A binder to this site on a gene transfer agent family protein from Lichenihabitans psoromatis faces a mixed chemical problem. The target's helices present a nonpolar patch bordered by acidic and basic side chains, and covering the patch risks taking water away from those charges.

The target sequence: MAAATDLIEDWGDGTYRFALPIKQLEELDDKCAAGPLTVLKRLLDGSWRVVDVRETIRLGLIGGGLDAVAALKLVRLYVDGLPLERAVPIAALILVTALRGRKIKAEDDAGNATAATPATDPVKTGSASLP

The starting antibody Fv: VH: EVQLVESGGGLIQPGGSLRLSCVVSGFTLSYYPMSWIRQAPGKGLEWVSVISDTGRTLYADSVKGRFTISRDSSQNTLYLQMNSLRAEDTAVYYCARKLNTILAWGQGTLVTVSS VL: DIQMTQSPSPLSASVGDRVTITCQASQDIGSEVNWYQQKPGKAPKLLIHDILGSQAGVPSRFSGSGSGTDFTFTISSLQPEDIATYYCQQDYSYPLTFGGGTKVEIK

Co-folded model of the target and the binder:
Amino acid sequence: MAAATDLIEDWGDGTYRFALPIKQLEELDDKCAAGPLTVLKRLLDGSWRVVDVRETIRLGLIGGGLDAVAALKLVRLYVDGLPLERAVPIAALILVTALRGRKIKAEDDAGNATAATPATDPVKTGSASLP
Amino acid sequence: EVQLVESGGGLIQPGGSLRLSCVVSGFTLSYYPMSWIRQAPGKGLEWVSVISDTGRTLYADSVKGRFTISRDSSQNTLYLQMNSLRAEDTAVYYCARKLNTILAWGQGTLVTVSS
Amino acid sequence: DIQMTQSPSPLSASVGDRVTITCQASQDIGSEVNWYQQKPGKAPKLLIHDILGSQAGVPSRFSGSGSGTDFTFTISSLQPEDIATYYCQQDYSYPLTFGGGTKVEIK
Repeated sequence: MAAATDLIEDWGDGTYRFALPIKQLEELDDKCAAGPLTVLKRLLDGSWRVVDVRETIRLGLIGGGLDAVAALKLVRLYVDGLPLERAVPIAALILVTALRGRKIKAEDDAGNATAATPATDPVKTGSASLP
Repeated sequence: EVQLVESGGGLIQPGGSLRLSCVVSGFTLSYYPMSWIRQAPGKGLEWVSVISDTGRTLYADSVKGRFTISRDSSQNTLYLQMNSLRAEDTAVYYCARKLNTILAWGQGTLVTVSS
Repeated sequence: DIQMTQSPSPLSASVGDRVTITCQASQDIGSEVNWYQQKPGKAPKLLIHDILGSQAGVPSRFSGSGSGTDFTFTISSLQPEDIATYYCQQDYSYPLTFGGGTKVEIK
């Protein structure tokens, strides 16, 4: 049911869906002045730029369904307001998932390596109804 | 520069307990998944355990219930508590930081379980 | 769990020889294979990363290729300092698994 290229992850103040559909990948390409694979390589080898970290997360939230204003608010709180190093792993995970599909099992719970997310937990998205 | 330094290895009898430490520098330990990987003498590499950036843990079946991974973020130190040690736990134990598909490794500490 | 079956092991070759090491994954893992070199008494050293390619300072004679289930690591012209054990590693899913290793020796 969930797209193989989306990610549901605890981050910031809750649980969010991250995804980079083609529209968001094109915007990431533009914002970073580099193709998404190049951005991923920079995240992984430590040569990342601020935009590589910040925009991957912001566009990931928007692509995951959060409205643009809500996504920017979260980024200001949990990326801009904290050491950027903290955000590098989630940015890399968002981008890897978008480019290669979901393949990294959750390492969080003993015995719960498969990401079978119960449908009963609300995932925070920006899908509030538009007027 | 990223550095990981393991310590606490030694000789122990079967059934005994030992705690390994890994002090890291050049990065903030709690921001990354951290793993223990071991290598029995003359053998290949075996993943043992991981602790995520949120503190969740996963273990290889061979050590589940006997080993506990933990960390102290204030000291930038990763731990592996090993209980009920067996001869097959004899190995060099490596600490590793994971950034997605990239592992940064320490130099390892030898644990020998022998009577 | 994903098994990585590595061959040959061991391997003897002469200086200047082309050395080929293969790994077979027990399922399709895309291109999610890394290659490590381990010299006696040392920690494994990453040589070839599936995304990043060859790591800084790694001689051009080392290369990796493959996708799906079949992966190849090549030393185009074996040098004396290349005596080591080489491992493939899948990073597709936990538990992370390694091939059994290929010990490369000089004849």

Structures and outcomes here are computed rather than measured, with each change in binding reflecting how a structure prediction model rates that variant's interface. Numbering is sequential along each chain. Antibody residues are marked heavy or light, and all others belong to the target. Each candidate adds one mutation to the baseline, the best design so far.

What happens on mutating heavy Tyr31 to Ser, in CDR-H1? The predicted loss is large, and the tyrosine stays. Its ring rests against target Glu85 and Arg86, a surface that serine is probably too small to cover. The model cannot place this candidate reliably, so its contacts are unknown.

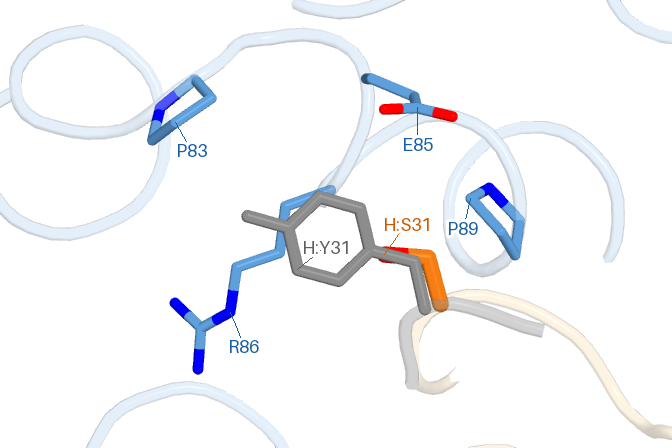
Heavy Tyr31 (gray) to Ser (orange), laid onto the earlier pose, with target Pro83, Glu85, Arg86 and Pro89 in blue. Only one of the repeated predictions is pictured each time, with dashes for its possible hydrogen bonds; only those that persist from model to model count as bonds in the text.

How does heavy Phe27 to Glu fare in the same loop? The calculation disfavors it, and it is dropped. Phenylalanine only grazes Glu85, but glutamate puts a second negative charge close to it. Repulsion may explain why the pose shifts and heavy Thr28 and Tyr32 lose their hydrogen bonds to Glu85.

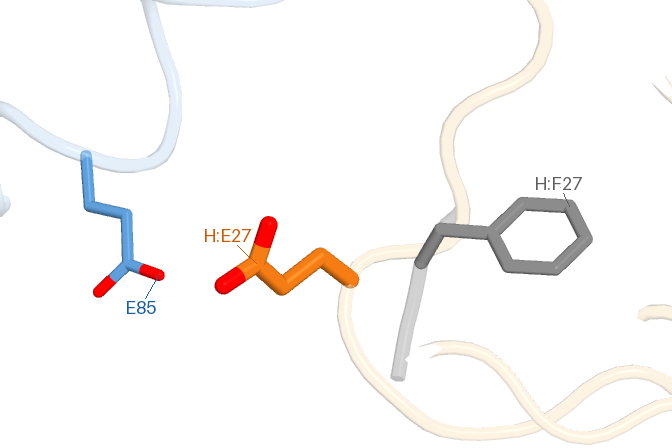
Heavy Phe27 to Glu beside target Glu85, with the old binder laid onto the new pose.

What does heavy Leu58 to Tyr do in CDR-H2? Predicted affinity is about the same, so leucine remains. Light contacts around Ala110 give way to a hydrogen bond with Lys105. In the shifted pose, light Asp91 gains a salt bridge to Lys103 while light Ile51 leaves Arg100, and such changes may offset one another.

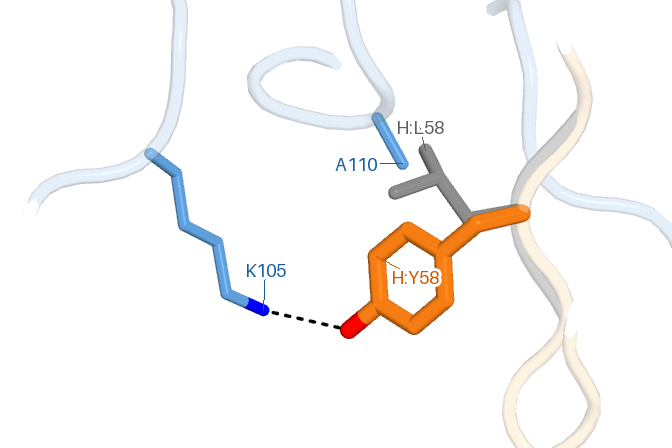
Heavy Leu58 to Tyr, overlaid in the new pose with target Lys105 and Ala110.

And heavy Asp53 to Asn, also in CDR-H2? This candidate is more likely to bind, by the model, and becomes the baseline. Neither side chain holds a steady target contact, so the benefit of removing the charge appears indirect. The pose moves, bringing heavy Thr54 against Asp10 and light Tyr92 against Ile104, while heavy Thr28 loses its bonds to Glu85 and heavy Asn100 its packing with Leu44.

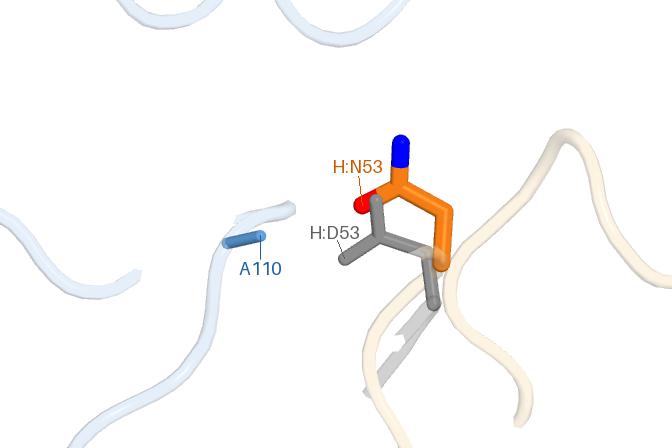
Heavy Asp53 to Asn, with target Ala110.

What follows from the CDR-H3 charge reversal of heavy Lys98 to Asp? Predicted affinity decreases, and lysine is kept. Neither residue engages the target consistently here. Light Tyr94 replaces light Tyr92 against Ile104 as the pose shifts, but the contacts offer no clear cause for the loss.

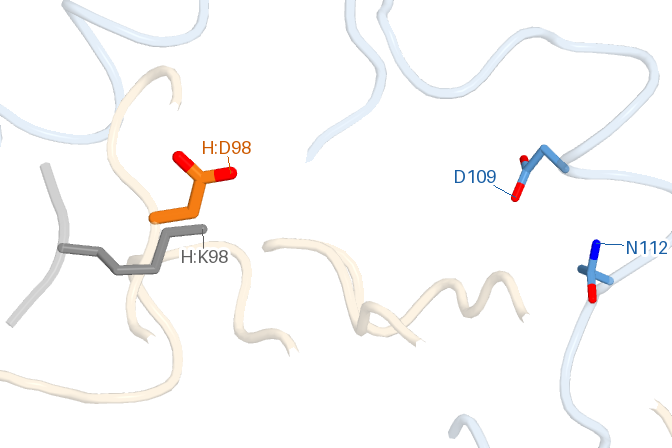
Heavy Lys98 to Asp, with target Asp109 and Asn112.

How does the model treat light Leu52 to Gln, in CDR-L2? It predicts a loss, so the baseline stands. Leucine lies against Lys41, Leu44 and Asp45, whereas glutamine keeps only Leu44. A branched nonpolar side chain seems to fit this helical surface better, even though heavy Asn100 regains Leu44 in the candidate.

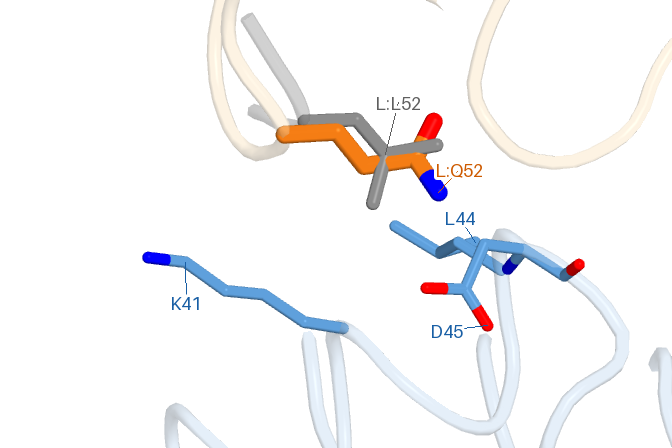
Light Leu52 to Gln, with target Lys41, Leu44 and Asp45.

What comes of heavy Arg56 to Asn, in CDR-H2? The calculation shows little preference, and arginine stays. Its salt bridge to Glu9 is exchanged for glancing contact with Ala128 and Leu130. The rearranged interface may compensate, as heavy Thr54 hydrogen-bonds to Glu9, heavy Pro33 meets Pro131 and heavy Leu58 meets Leu130.

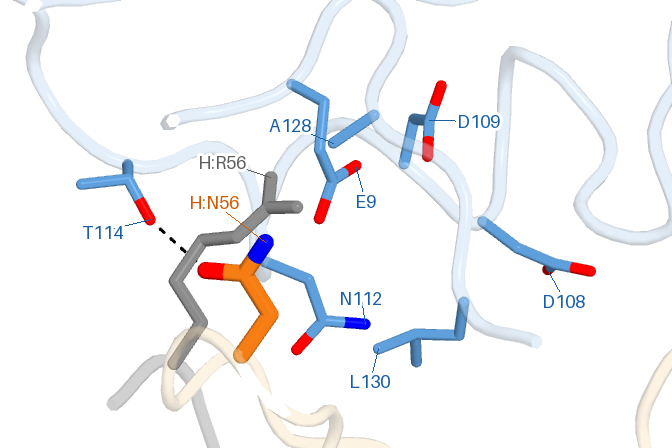
Heavy Arg56 to Asn, with target residues including Glu9, Ala128 and Leu130.

What is the effect of light Asp50 to Trp, in CDR-L2? By the model, this candidate is less likely to bind, and it is set aside. Aspartate forms a salt bridge with Arg100, which the neutral indole merely brushes. Light Ile51 also loses Arg100, and restored bonds from heavy Thr28 to Glu85 apparently cannot make up the difference.

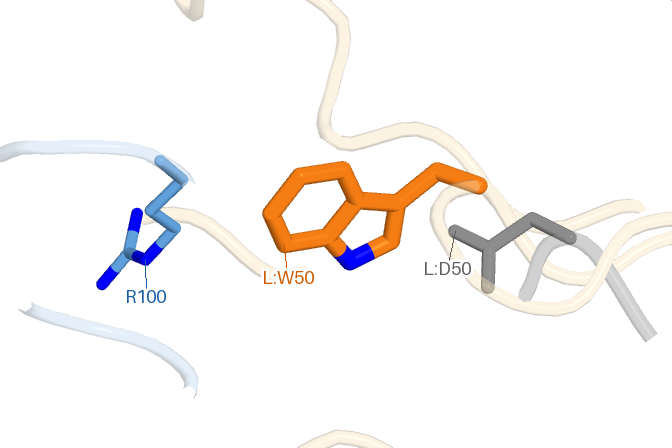
Light Asp50 to Trp, with target Arg100.

How about heavy Ser52 to Thr, which adds a methyl group in CDR-H2? The result is a predicted loss, and serine is retained. Neither residue has a lasting target contact. Light Tyr92 moves from Ile104 to Lys105 in the altered pose, which does not readily explain the outcome.

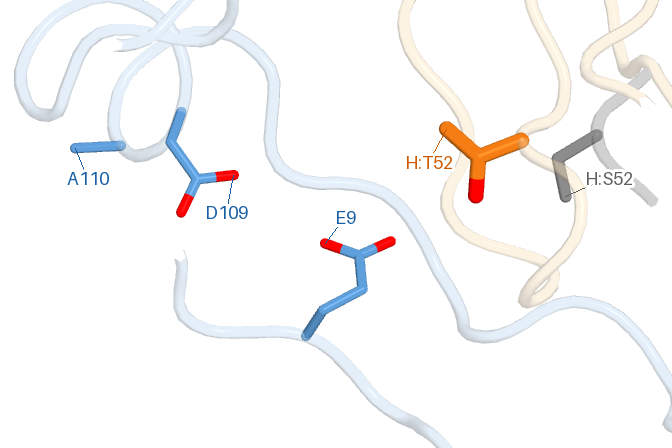
Heavy Ser52 to Thr, with target Glu9, Asp109 and Ala110.

Where does light Gly30 to Glu, in CDR-L1, leave the design? It is disfavored by the calculation, so glycine stays. The position makes no steady target contact in either form. Elsewhere, light Glu32 gains a salt bridge to Lys103 and heavy Thr54 leaves Asp10. The loop may need glycine's backbone freedom, but the contacts do not settle this.

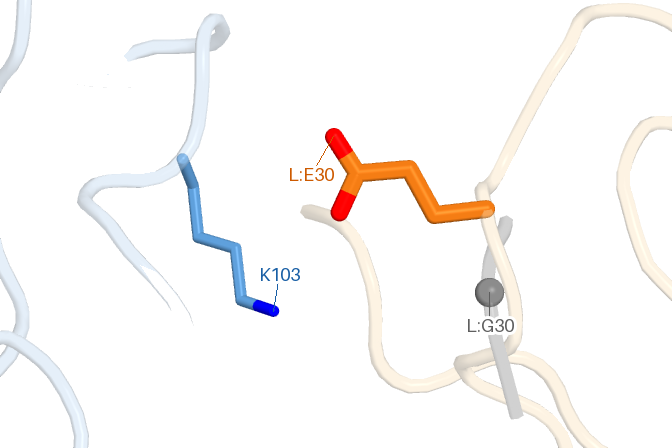
Light Gly30 to Glu, with target Lys103.

What does the calculation make of light Asp50 to Tyr? Predicted affinity decreases sharply, and aspartate is kept. Tyrosine hardly contacts Arg100, the salt bridge is gone, and light Ile51 slips off Leu44. Both aromatic replacements give up the same charge pair, suggesting that ring surface cannot substitute for a compact acid here.

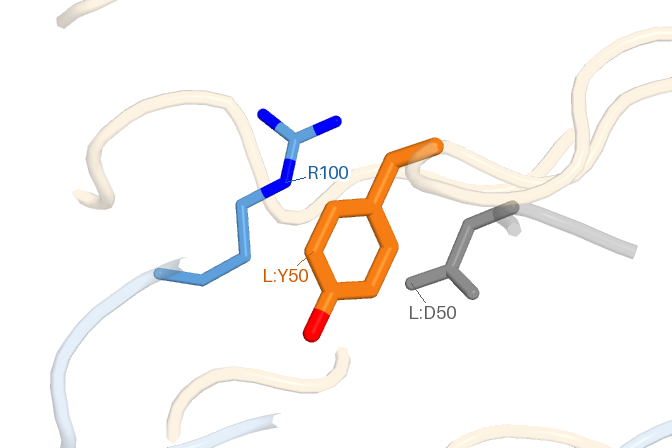
Light Asp50 to Tyr, with target Arg100.

How does heavy Pro33 to His play out in CDR-H1? The model finds binding less likely, leaving the baseline unchanged. Neither residue holds the target steadily in these poses, though light Tyr92 loses Ile104. Proline's rigidity might help shape the loop, an inference the contacts cannot confirm.

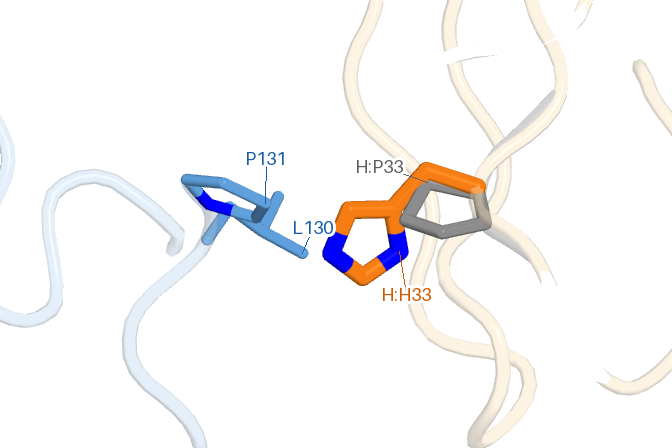
Heavy Pro33 to His, overlaid in the new pose with target Leu130 and Pro131.

What happens with heavy Asn100 to Val, in CDR-H3? It brings a predicted gain and is carried into the baseline. Asparagine only skims Leu44 and Val96, while valine nestles against both and against Ala92. These residues are all nonpolar, so they probably suit a hydrocarbon better than an amide that needs hydrogen-bond partners. The pose also shifts: heavy Thr28 recovers its bonds to Glu85 and heavy Pro33 meets Pro131, while light Ile51 leaves Leu40 and Leu44.

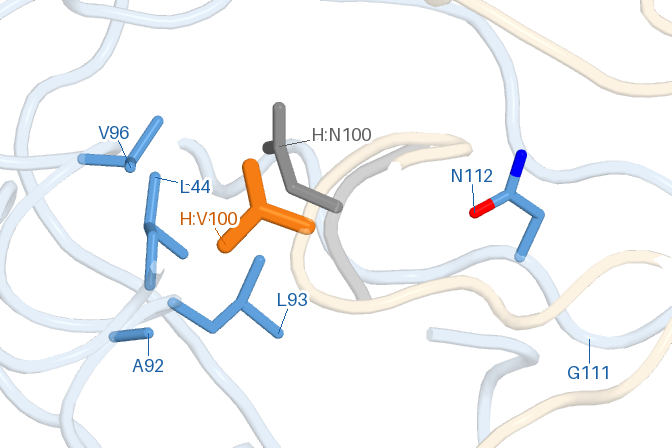
Heavy Asn100 to Val, with target residues including Leu44, Ala92, Leu93 and Val96.

How does heavy Tyr31 to Met compare with this baseline? The calculation strongly disfavors it, and tyrosine remains. Methionine keeps Arg86 and reaches Pro89 but gives up Glu85, and heavy Thr28 and Tyr32 lose their hydrogen bonds to that glutamate. Taken with the serine result, this suggests that the tyrosine helps seat CDR-H1 in a way that a flexible nonpolar chain cannot.

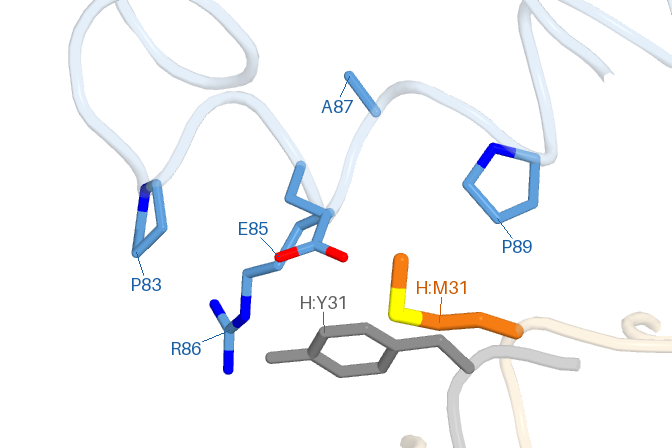
Heavy Tyr31 to Met, with target residues including Glu85, Arg86 and Pro89.

And light Tyr94 to Met, in CDR-L3? Predicted binding is essentially level, and the mutation is not adopted. Tyrosine lies against Leu130 and hydrogen-bonds to the Pro131 backbone, while methionine makes only faint contact with Lys105 and Asp108. Other contacts with the target's tail vanish too, perhaps balanced by heavy Val100 reaching Leu93 and light Asp91 pairing with Arg100.

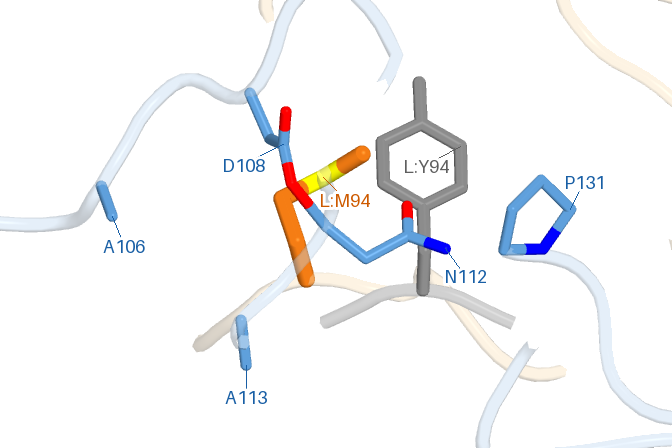
Light Tyr94 to Met, overlaid in the new pose with target residues including Asp108 and Pro131.

What results from heavy Thr28 to Lys, in CDR-H1? Predicted affinity decreases, so threonine stays. Threonine hydrogen-bonds to Glu85 through both backbone and side chain, whereas lysine finds no steady partner despite its complementary charge. The geometry of the short hydroxyl side chain seems to matter more here than charge attraction.

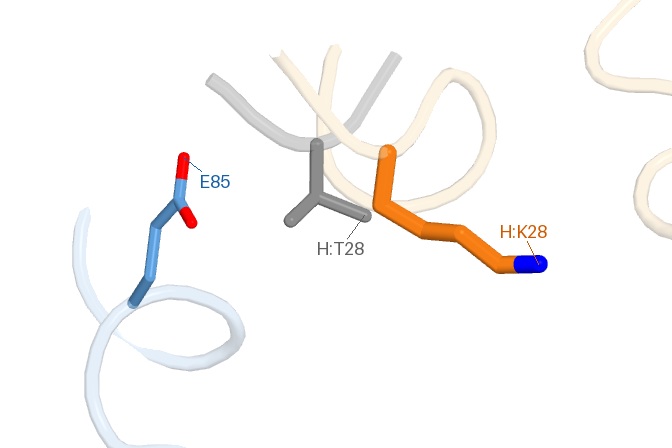
Heavy Thr28 to Lys, with target Glu85.

The best design overall combines heavy Asp53 to Asn with heavy Asn100 to Val. By the model it is far more likely to bind than the start, and its interface is predicted with confidence.

Its sequence: VH: EVQLVESGGGLIQPGGSLRLSCVVSGFTLSYYPMSWIRQAPGKGLEWVSVISNTGRTLYADSVKGRFTISRDSSQNTLYLQMNSLRAEDTAVYYCARKLVTILAWGQGTLVTVSS VL: DIQMTQSPSPLSASVGDRVTITCQASQDIGSEVNWYQQKPGKAPKLLIHDILGSQAGVPSRFSGSGSGTDFTFTISSLQPEDIATYYCQQDYSYPLTFGGGTKVEIK

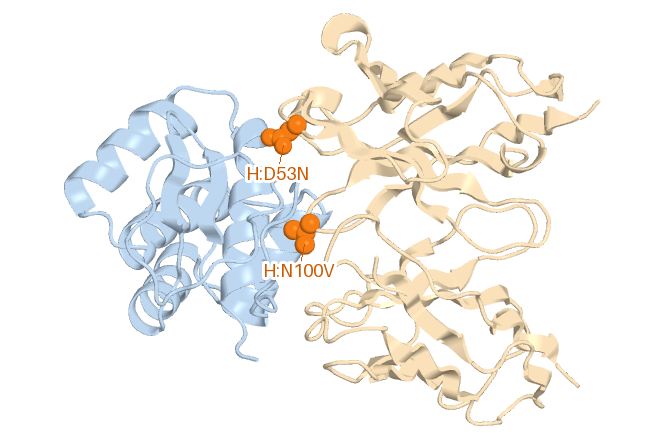
The whole final complex, with the target pale blue, the binder pale orange, and heavy Asn53 and Val100 as orange spheres.

Against this target, the predictions favor a nonpolar center with a polar anchor on either side. In the center, heavy Val100 covers Leu44, Ala92 and Val96, heavy Leu99 lies against Leu44 and Pro89, and light Leu52 rests on Leu40, Lys41 and Leu44. Branched hydrocarbons are preferred to amides at both heavy 100 and light 52.

One anchor is Glu85, held by hydrogen bonds from heavy Thr28 and Tyr32 and by the ring of heavy Tyr31. The other is Arg100, paired with the acids light Asp50 and Glu32. Neutral asparagine is favored over aspartate at heavy 53, while heavy 56, heavy 58 and light 94 each tolerate the one replacement tried.

The calculations argue most strongly against replacing heavy Tyr31 or trading light Asp50 for an aromatic ring, and they also disfavor an acid beside Glu85. A lack of steady contacts does not make a position free to change, since the mutations at heavy Pro33, Ser52 and Lys98 and at light Gly30 all bring predicted losses.